The target was a cytosolic protein from Peribacillus.

Target sequence: MGFFSSFLKRFDSQVETGDHNPDDRLKTRYYKADLRKVLHEIESVLKKKGAVIGNVSAEHGELSATIKTPVNAFVVASIVTVRPFETALDFTVSTEMKRITGNYNVLADLIHSLYLEIDGKVPVIK

Starting antibody Fv, numbered sequentially along each chain: VH: QVQLQQSGPELVRPGASVKMSCKASGYTETLARMHWVKQRPGQALEWIGMIRTGVGATTLNQKFRGKATLNVDKSSNTAYMQLSSLTSEDSAVYYCARKDGGLFYWGQGTTLTVSS VL: DIQMTQSPASLSASVGETVTITCRASENIFLMLTWYQQKQGKSPQLLVYNRNKLMEGVPSRFSGSGSGTQFSLKINSLQPEDFGGYFCQHNSLKRMTFGGGTKLEVK

Predicted starting complex, target first:
Amino acid sequence: MGFFSSFLKRFDSQVETGDHNPDDRLKTRYYKADLRKVLHEIESVLKKKGAVIGNVSAEHGELSATIKTPVNAFVVASIVTVRPFETALDFTVSTEMKRITGNYNVLADLIHSLYLEIDGKVPVIK
Amino acid sequence: QVQLQQSGPELVRPGASVKMSCKASGYTETLARMHWVKQRPGQALEWIGMIRTGVGATTLNQKFRGKATLNVDKSSNTAYMQLSSLTSEDSAVYYCARKDGGLFYWGQGTTLTVSS
Amino acid sequence: DIQMTQSPASLSASVGETVTITCRASENIFLMLTWYQQKQGKSPQLLVYNRNKLMEGVPSRFSGSGSGTQFSLKINSLQPEDFGGYFCQHNSLKRMTFGGGTKLEVK
Repeated sequence: MGFFSSFLKRFDSQVETGDHNPDDRLKTRYYKADLRKVLHEIESVLKKKGAVIGNVSAEHGELSATIKTPVNAFVVASIVTVRPFETALDFTVSTEMKRITGNYNVLADLIHSLYLEIDGKVPVIK
Repeated sequence: QVQLQQSGPELVRPGASVKMSCKASGYTETLARMHWVKQRPGQALEWIGMIRTGVGATTLNQKFRGKATLNVDKSSNTAYMQLSSLTSEDSAVYYCARKDGGLFYWGQGTTLTVSS
Repeated sequence: DIQMTQSPASLSASVGETVTITCRASENIFLMLTWYQQKQGKSPQLLVYNRNKLMEGVPSRFSGSGSGTQFSLKINSLQPEDFGGYFCQHNSLKRMTFGGGTKLEVK
């Protein structure tokens, strides 16, 4: 990844996680728990951060929320059952805010903070 | 960058099954999710399902449960979709699509014709 | 489950006119809406992502707007190559949801 590509990434208004994401903050995390437990804990963590919960669907393994700090952002959590008691958790976070230093790092740090909070409540597999 | 090459057109009889492929080439991306989409002539696109290629976990549109089966061969970086118990309603163009960096990349489509 | 309602289903216009196509989401999707152009017999071509970001190579006469549940694609000063199909799409990390499509035809 060249310098120009890295520089442009700083201004992305949407950041998402993935199994092969080169940014360790954004690697998909897997938990030793069922989908409903993971969903419950994500909702709890977001509420504690002052988020307004939008859509919650245990059937589709999705939750959306709007958060105002550290930046106004829309958070979507995606929860997928891989096998009994192995659950993958992913995030997509978007903002309309324009920052002189860009949005990538603040959004990535937000995702990382959500993962760290959930890691303290649910056993992590990887 | 990412290119998705789908298998060629298929002509099959009602009641048969067909298996089509979608091979990803070029750069392996951070999000390894392959989607499948159906489009009948002159009609809107219809989402079939998604497979998480790293672990093989799938999510299907309920309409396609029992109709579509998604698989992946990680060693060849190829996703597969099998359609069973074919009827004329299954005649369509089928696309694979891959999400990467918030964008979708589409295959060229596989035309399936189910004819007696 | 999120549903996308697109209107109109068909639209007739002349070269040089300005047209607007709309999509409504059944739930708040923030800015997570994508617009595609699809020529007959071709795979979808991405025009606009994240509501209003133009893909490289897309003419500036295309613009997207909206947020939450109401979104629009505007095409200023139609050119002959703009006639064809258009549709919106929303996705979660697991699902894709499509609008019903709009067929833009020359008057």

All structures and binding outcomes here were predicted by computation, and none came from an experiment.

The first mutant combined heavy glycine 102 to serine with light phenylalanine 30 to isoleucine, asparagine 50 to tyrosine and serine 92 to aspartate, and was a far poorer predicted binder than the start. It gave no reliable pose. Light Ser92 had hydrogen-bonded to target Glu62, so an aspartate there may have been repelled, though no single mutation could be blamed.

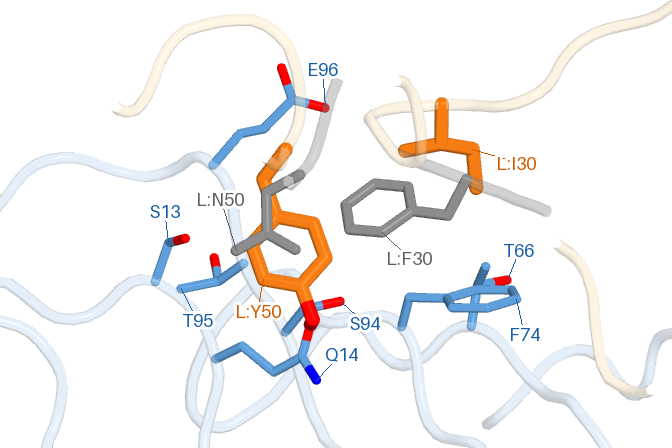
Light phenylalanine 30 to isoleucine and asparagine 50 to tyrosine near target Gln14 and Phe74, with old side chains gray, new ones orange and target residues blue. Throughout, dashed lines are the polar contacts of just the one model drawn; the description keeps to bonds found in a majority of the models.

Light phenylalanine 30 to tyrosine, leucine 31 to methionine, arginine 51 to phenylalanine and leucine 93 to histidine were together strongly disfavored by the calculation. Light Phe51 could not keep the salt bridge to target Glu96, and light His93 lay against target Val76 and Thr92 instead of Ser78, Asp90 and Phe91. The binder shifted, and heavy Arg52 lost its salt bridges.

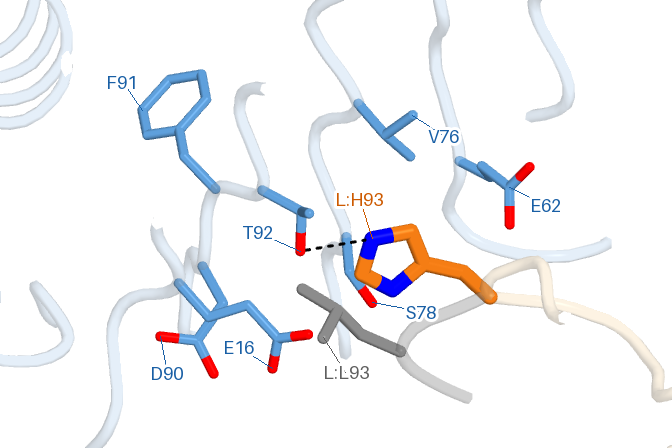
Light leucine 93 to histidine, with target Val76, Ser78, Asp90 and Thr92.

Heavy leucine 31 to methionine left predicted binding about the same. The leucine's contact with target Gly18 disappeared, suggesting that it mattered little. The start remained the running best.

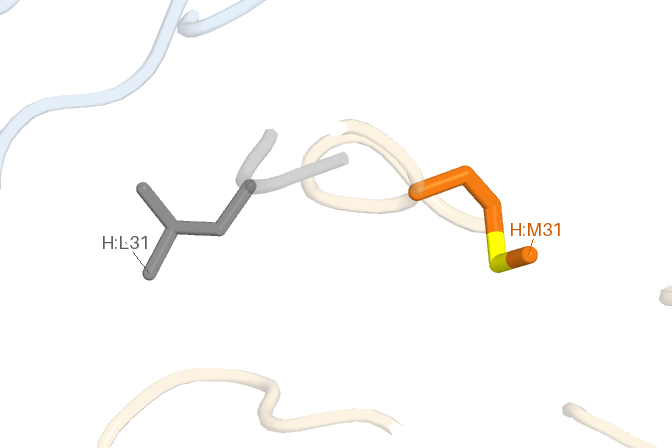
Heavy leucine 31 to methionine, with the old binder overlaid on the new pose.

With light phenylalanine 30 to arginine and arginine 51 to tyrosine, the antibody was much less likely to bind, by the model. The old residues had supplied packing around target Phe74 and a salt bridge to target Glu96, but the mutant could not be placed with confidence, leaving the cause unclear.

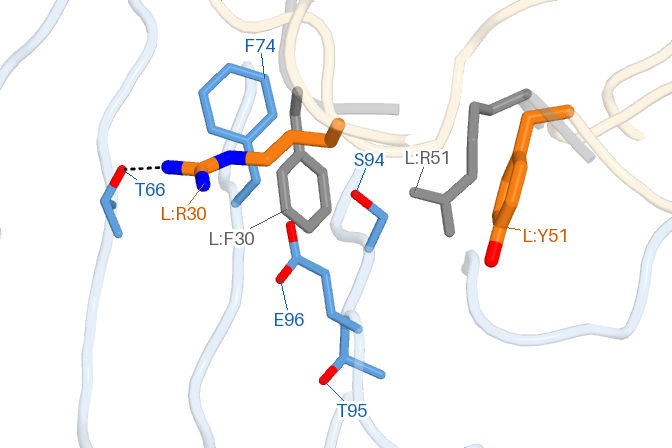
Light phenylalanine 30 to arginine and arginine 51 to tyrosine, with target Phe74 and Glu96.

Heavy threonine 30 to tyrosine and glycine 101 to lysine, with light leucine 93 to tyrosine and arginine 95 to glutamine, also made a far poorer predicted binder. No dependable pose emerged. Heavy Thr30 had rested against target His20, and light Leu93 against the target's strands, so the bulkier tyrosines may have crowded these sites.

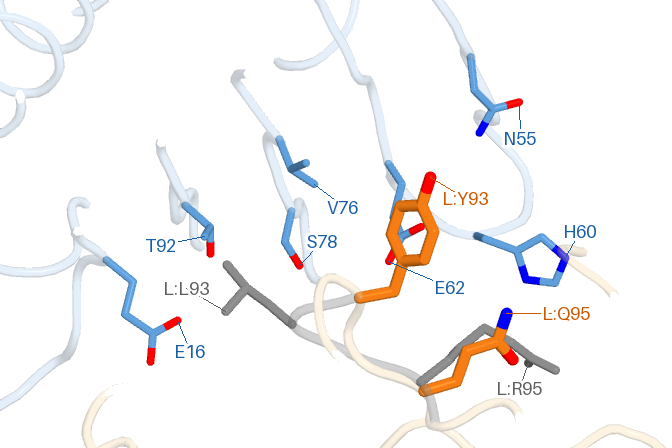
Light leucine 93 to tyrosine and arginine 95 to glutamine, overlaid on the earlier pose, with target His60, Glu62 and Ser78.

Light phenylalanine 30 to glycine was favored by the calculation and became the running best. The ring had contacted target Phe74, Ser94, Thr95 and Glu96, whereas glycine only grazed Phe74. Light Asn28 now packed against that residue, so removing the ring may have let the loop settle more comfortably.

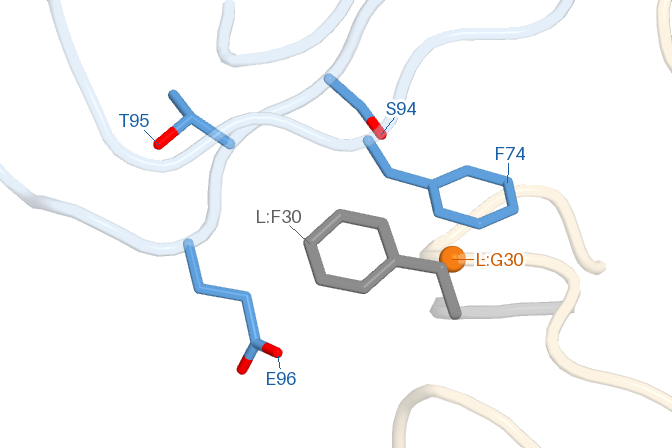
Light phenylalanine 30 to glycine, with target Phe74, Ser94, Thr95 and Glu96.

Light lysine 94 to asparagine made no clear difference to predicted binding and was set aside. The lysine had hydrogen-bonded to the backbone of target His60 and Ile79. The shorter amide bonded to target His60, Gly61, Glu62 and Ser78, apparently an even trade.

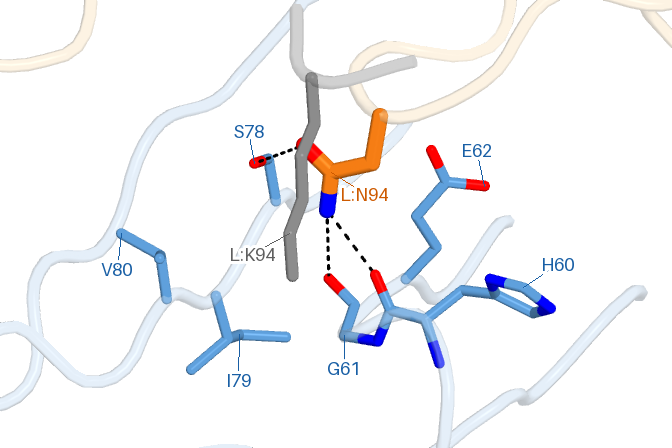
Light lysine 94 to asparagine, with target His60, Gly61, Ser78 and Ile79.

Heavy arginine 33 to lysine, with light asparagine 28 to phenylalanine, arginine 51 to lysine and arginine 95 to lysine, made binding far less likely, by the model. The pose moved, and although light Lys51 still paired with target Glu96, the other new side chains made no lasting contact. Heavy Arg33 and light Arg95 had formed salt bridges with target Asp90 and Glu62, respectively. Lysine preserved the charge, so arginine's reach and broader hydrogen bonding may have mattered.

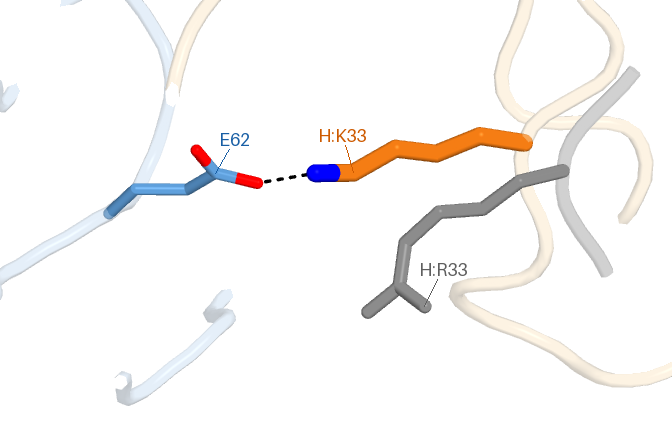
Heavy arginine 33 to lysine, with target Glu62 drawn and the old binder overlaid on the new pose.

Heavy glycine 54 to serine plus light arginine 51 to alanine gave a better predicted binder, and both were carried forward. The serine hydrogen-bonded to target Asp19, where glycine had offered no side chain, while the alanine gave up the salt bridge to target Glu96. That bridge appeared dispensable, though either mutation could have driven the gain.

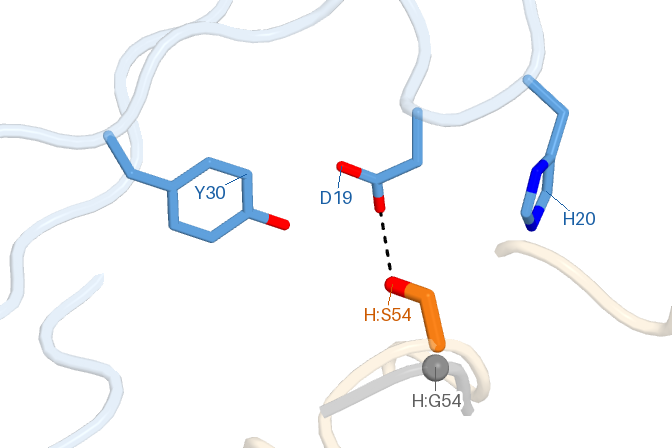
Heavy glycine 54 to serine, with target Asp19, His20 and Tyr30.

Light tyrosine 49 to tryptophan, in the framework, was neither favored nor disfavored by the calculation and was not kept. The larger ring reached target Arg10, but light Arg95 lost its salt bridge to target Glu62, perhaps cancelling any benefit.

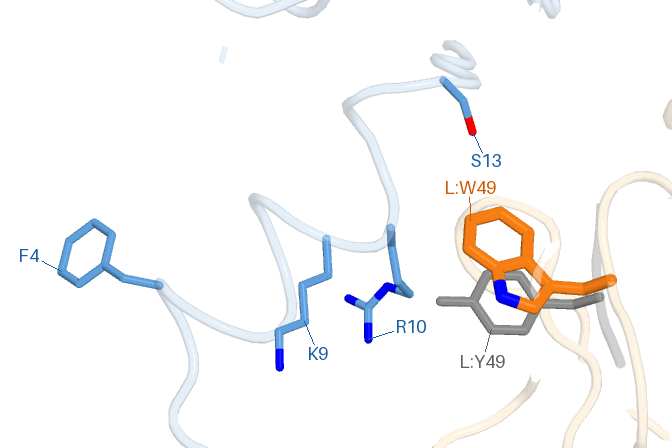
Light tyrosine 49 to tryptophan, with target Arg10 and Ser13.

The mutant pairing heavy arginine 52 to leucine with light serine 92 to threonine was more likely to bind, by the model, and became the running best. Heavy Leu52 merely brushed target Ala88, giving up salt bridges to target Asp19 and Asp90. Light Thr92 kept the hydrogen bond to target Glu62 and added packing against it and target Val76, plausibly through its extra methyl group. The two effects were not separated.

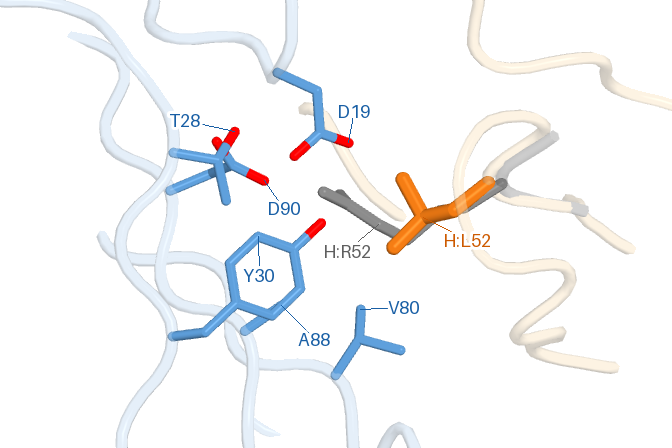
Heavy arginine 52 to leucine, with target Asp19, Ala88 and Asp90.

Heavy serine 54 to threonine and glycine 101 to glutamate yielded a comparable predicted binder, so the running best stood. Heavy Thr54 retained the bond to target Asp19 and also touched target His20, while heavy Glu101 scarcely reached the target. Either small hydroxyl side chain seemed to suit heavy position 54.

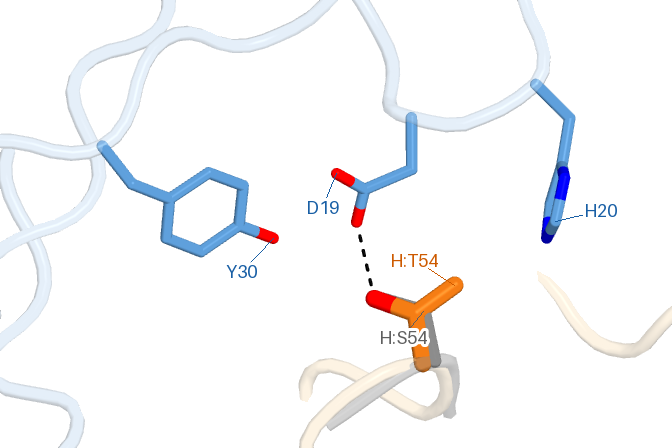
Heavy serine 54 to threonine, with target Asp19 and His20.

Heavy lysine 99 to arginine left the antibody about as likely to bind, by the model, and did not displace the running best. Both residues formed a salt bridge with target Glu16. A new backbone bond from heavy Gly102 to that glutamate came with losses elsewhere, including light Asn28 against target Phe74.

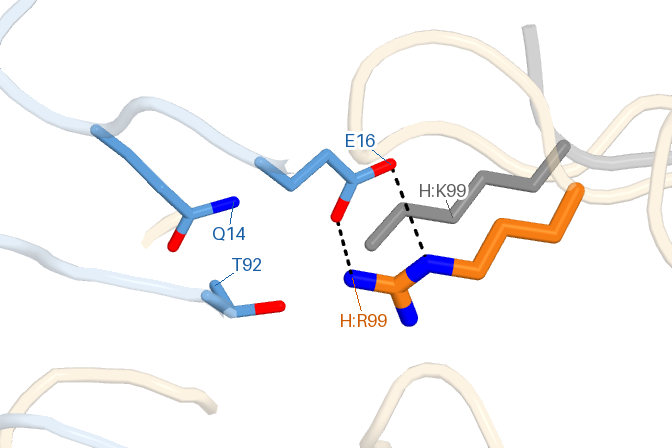
Heavy lysine 99 to arginine, with target Gln14 and Glu16.

Heavy leucine 31 to glutamate and serine 54 to glycine, with light asparagine 28 to threonine and leucine 93 to phenylalanine, produced a poorer predicted binder. Heavy Glu31 brought a like charge near target Glu16, heavy Gly54 lost the bond to target Asp19, and heavy Arg33 switched from target Asp90 to Glu16. Any of these could have contributed, whereas the new light residues largely preserved the old packing.

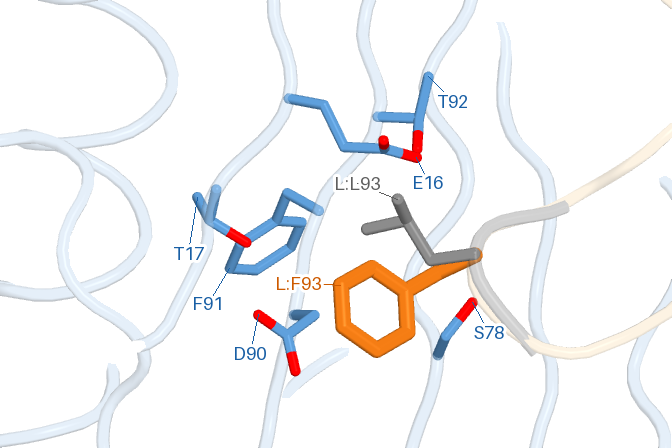
Light leucine 93 to phenylalanine, with target Glu16, Ser78 and Asp90.

Heavy threonine 59 to arginine, with light asparagine 28 to glycine, isoleucine 29 to histidine and glycine 30 to aspartate, was heavily disfavored by the calculation. The pose was too uncertain to interpret. The mutated light residues had lain beside target Phe74, whose nonpolar ring may have been a poor neighbor for a charged loop.

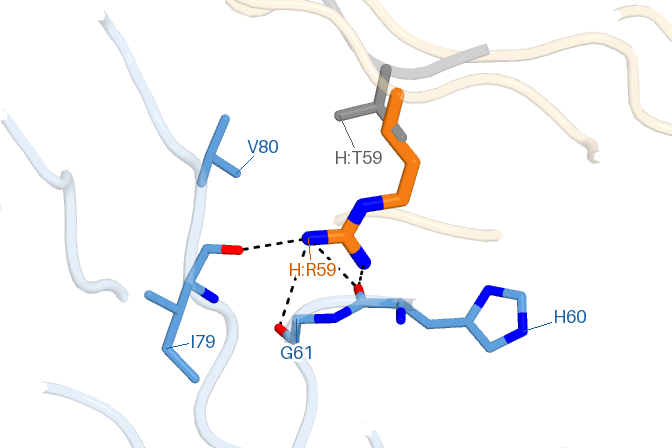
Heavy threonine 59 to arginine, with target His60 and Val80.

Heavy glutamate 29 to isoleucine and lysine 99 to arginine, with light methionine 55 to lysine and lysine 94 to asparagine, made a better predicted binder, and all four entered the running best. Heavy Arg99 held the salt bridge to target Glu16, and light Asn94 bonded to the backbone of target His60, Gly61 and Ile79. The heavy Gly101 backbone gained bonds to target Gln14 and Glu16. Heavy Arg99 and light Asn94 had each been neutral alone, and the other two made no stable contact, so the source of the gain was unresolved.

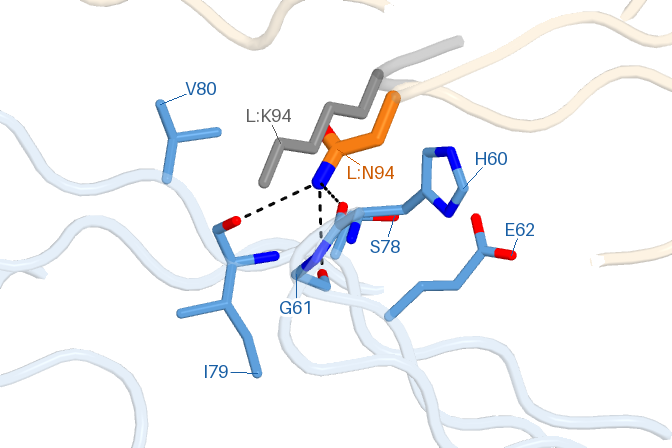
Light lysine 94 to asparagine, with target His60, Gly61, Ser78 and Ile79.

After heavy glycine 101 to asparagine and light lysine 55 to methionine, predicted binding was essentially unchanged, and neither was kept. Heavy Asn101 added hydrogen bonds to target Gln14 without evident net benefit, while light residue 55 still made no lasting contact.

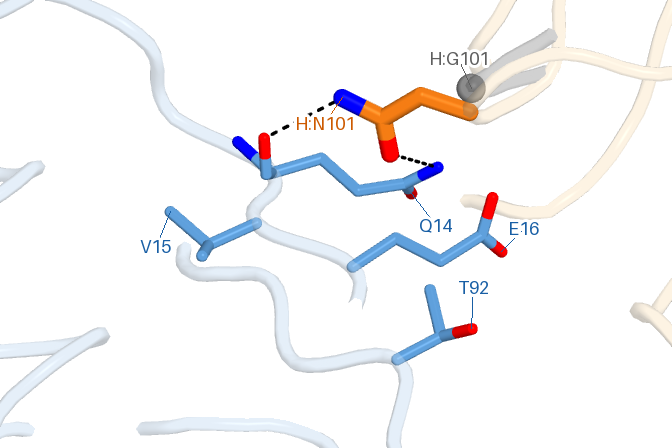
Heavy glycine 101 to asparagine, with target Gln14 and Glu16.

The best design overall was the sixteenth mutant, a far better predicted binder than the start, with a confidently modelled interface. It carried heavy Ile29, Leu52, Ser54 and Arg99, and light Gly30, Ala51, Lys55, Thr92 and Asn94.

Final sequence: VH: QVQLQQSGPELVRPGASVKMSCKASGYTITLARMHWVKQRPGQALEWIGMILTSVGATTLNQKFRGKATLNVDKSSNTAYMQLSSLTSEDSAVYYCARRDGGLFYWGQGTTLTVSS VL: DIQMTQSPASLSASVGETVTITCRASENIGLMLTWYQQKQGKSPQLLVYNANKLKEGVPSRFSGSGSGTQFSLKINSLQPEDFGGYFCQHNTLNRMTFGGGTKLEVK

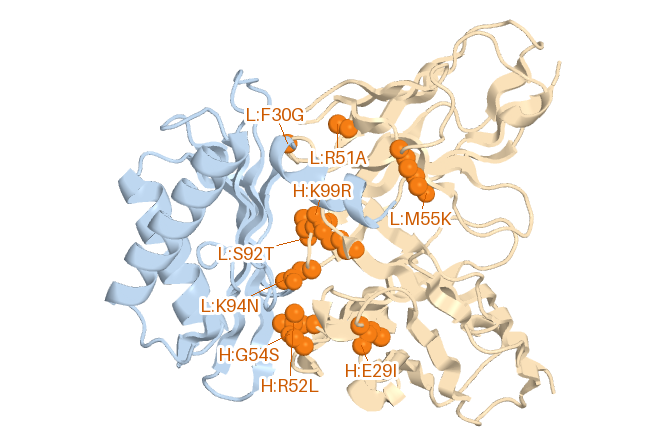
The final complex, with the target pale blue, the binder pale orange and side chains that differ from the start as orange spheres.

The predictions favored well-placed partners for the target's acidic residues: heavy Arg33 for Asp90, a positive side chain at heavy 99 for Glu16, and light Arg95 for Glu62. Small hydroxyl side chains suited heavy 54 and light 92, facing target Asp19 and Glu62, and a hydrogen-bond donor at light 94 suited the target backbone around His60. Nonpolar packing came from light Met32 on target Phe74 and Val76, light Leu93 near target Ser78, and heavy Val55 on target Tyr30 and Val82.

The calculation preferred glycine to phenylalanine at light 30 and did not require the salt bridges from heavy 52 or light 51. It disfavored mutants that placed acids near target Glu16 or Glu62, put rings at light 93, or replaced heavy Arg33 or light Arg95, although each of those cautions came from several mutations made together.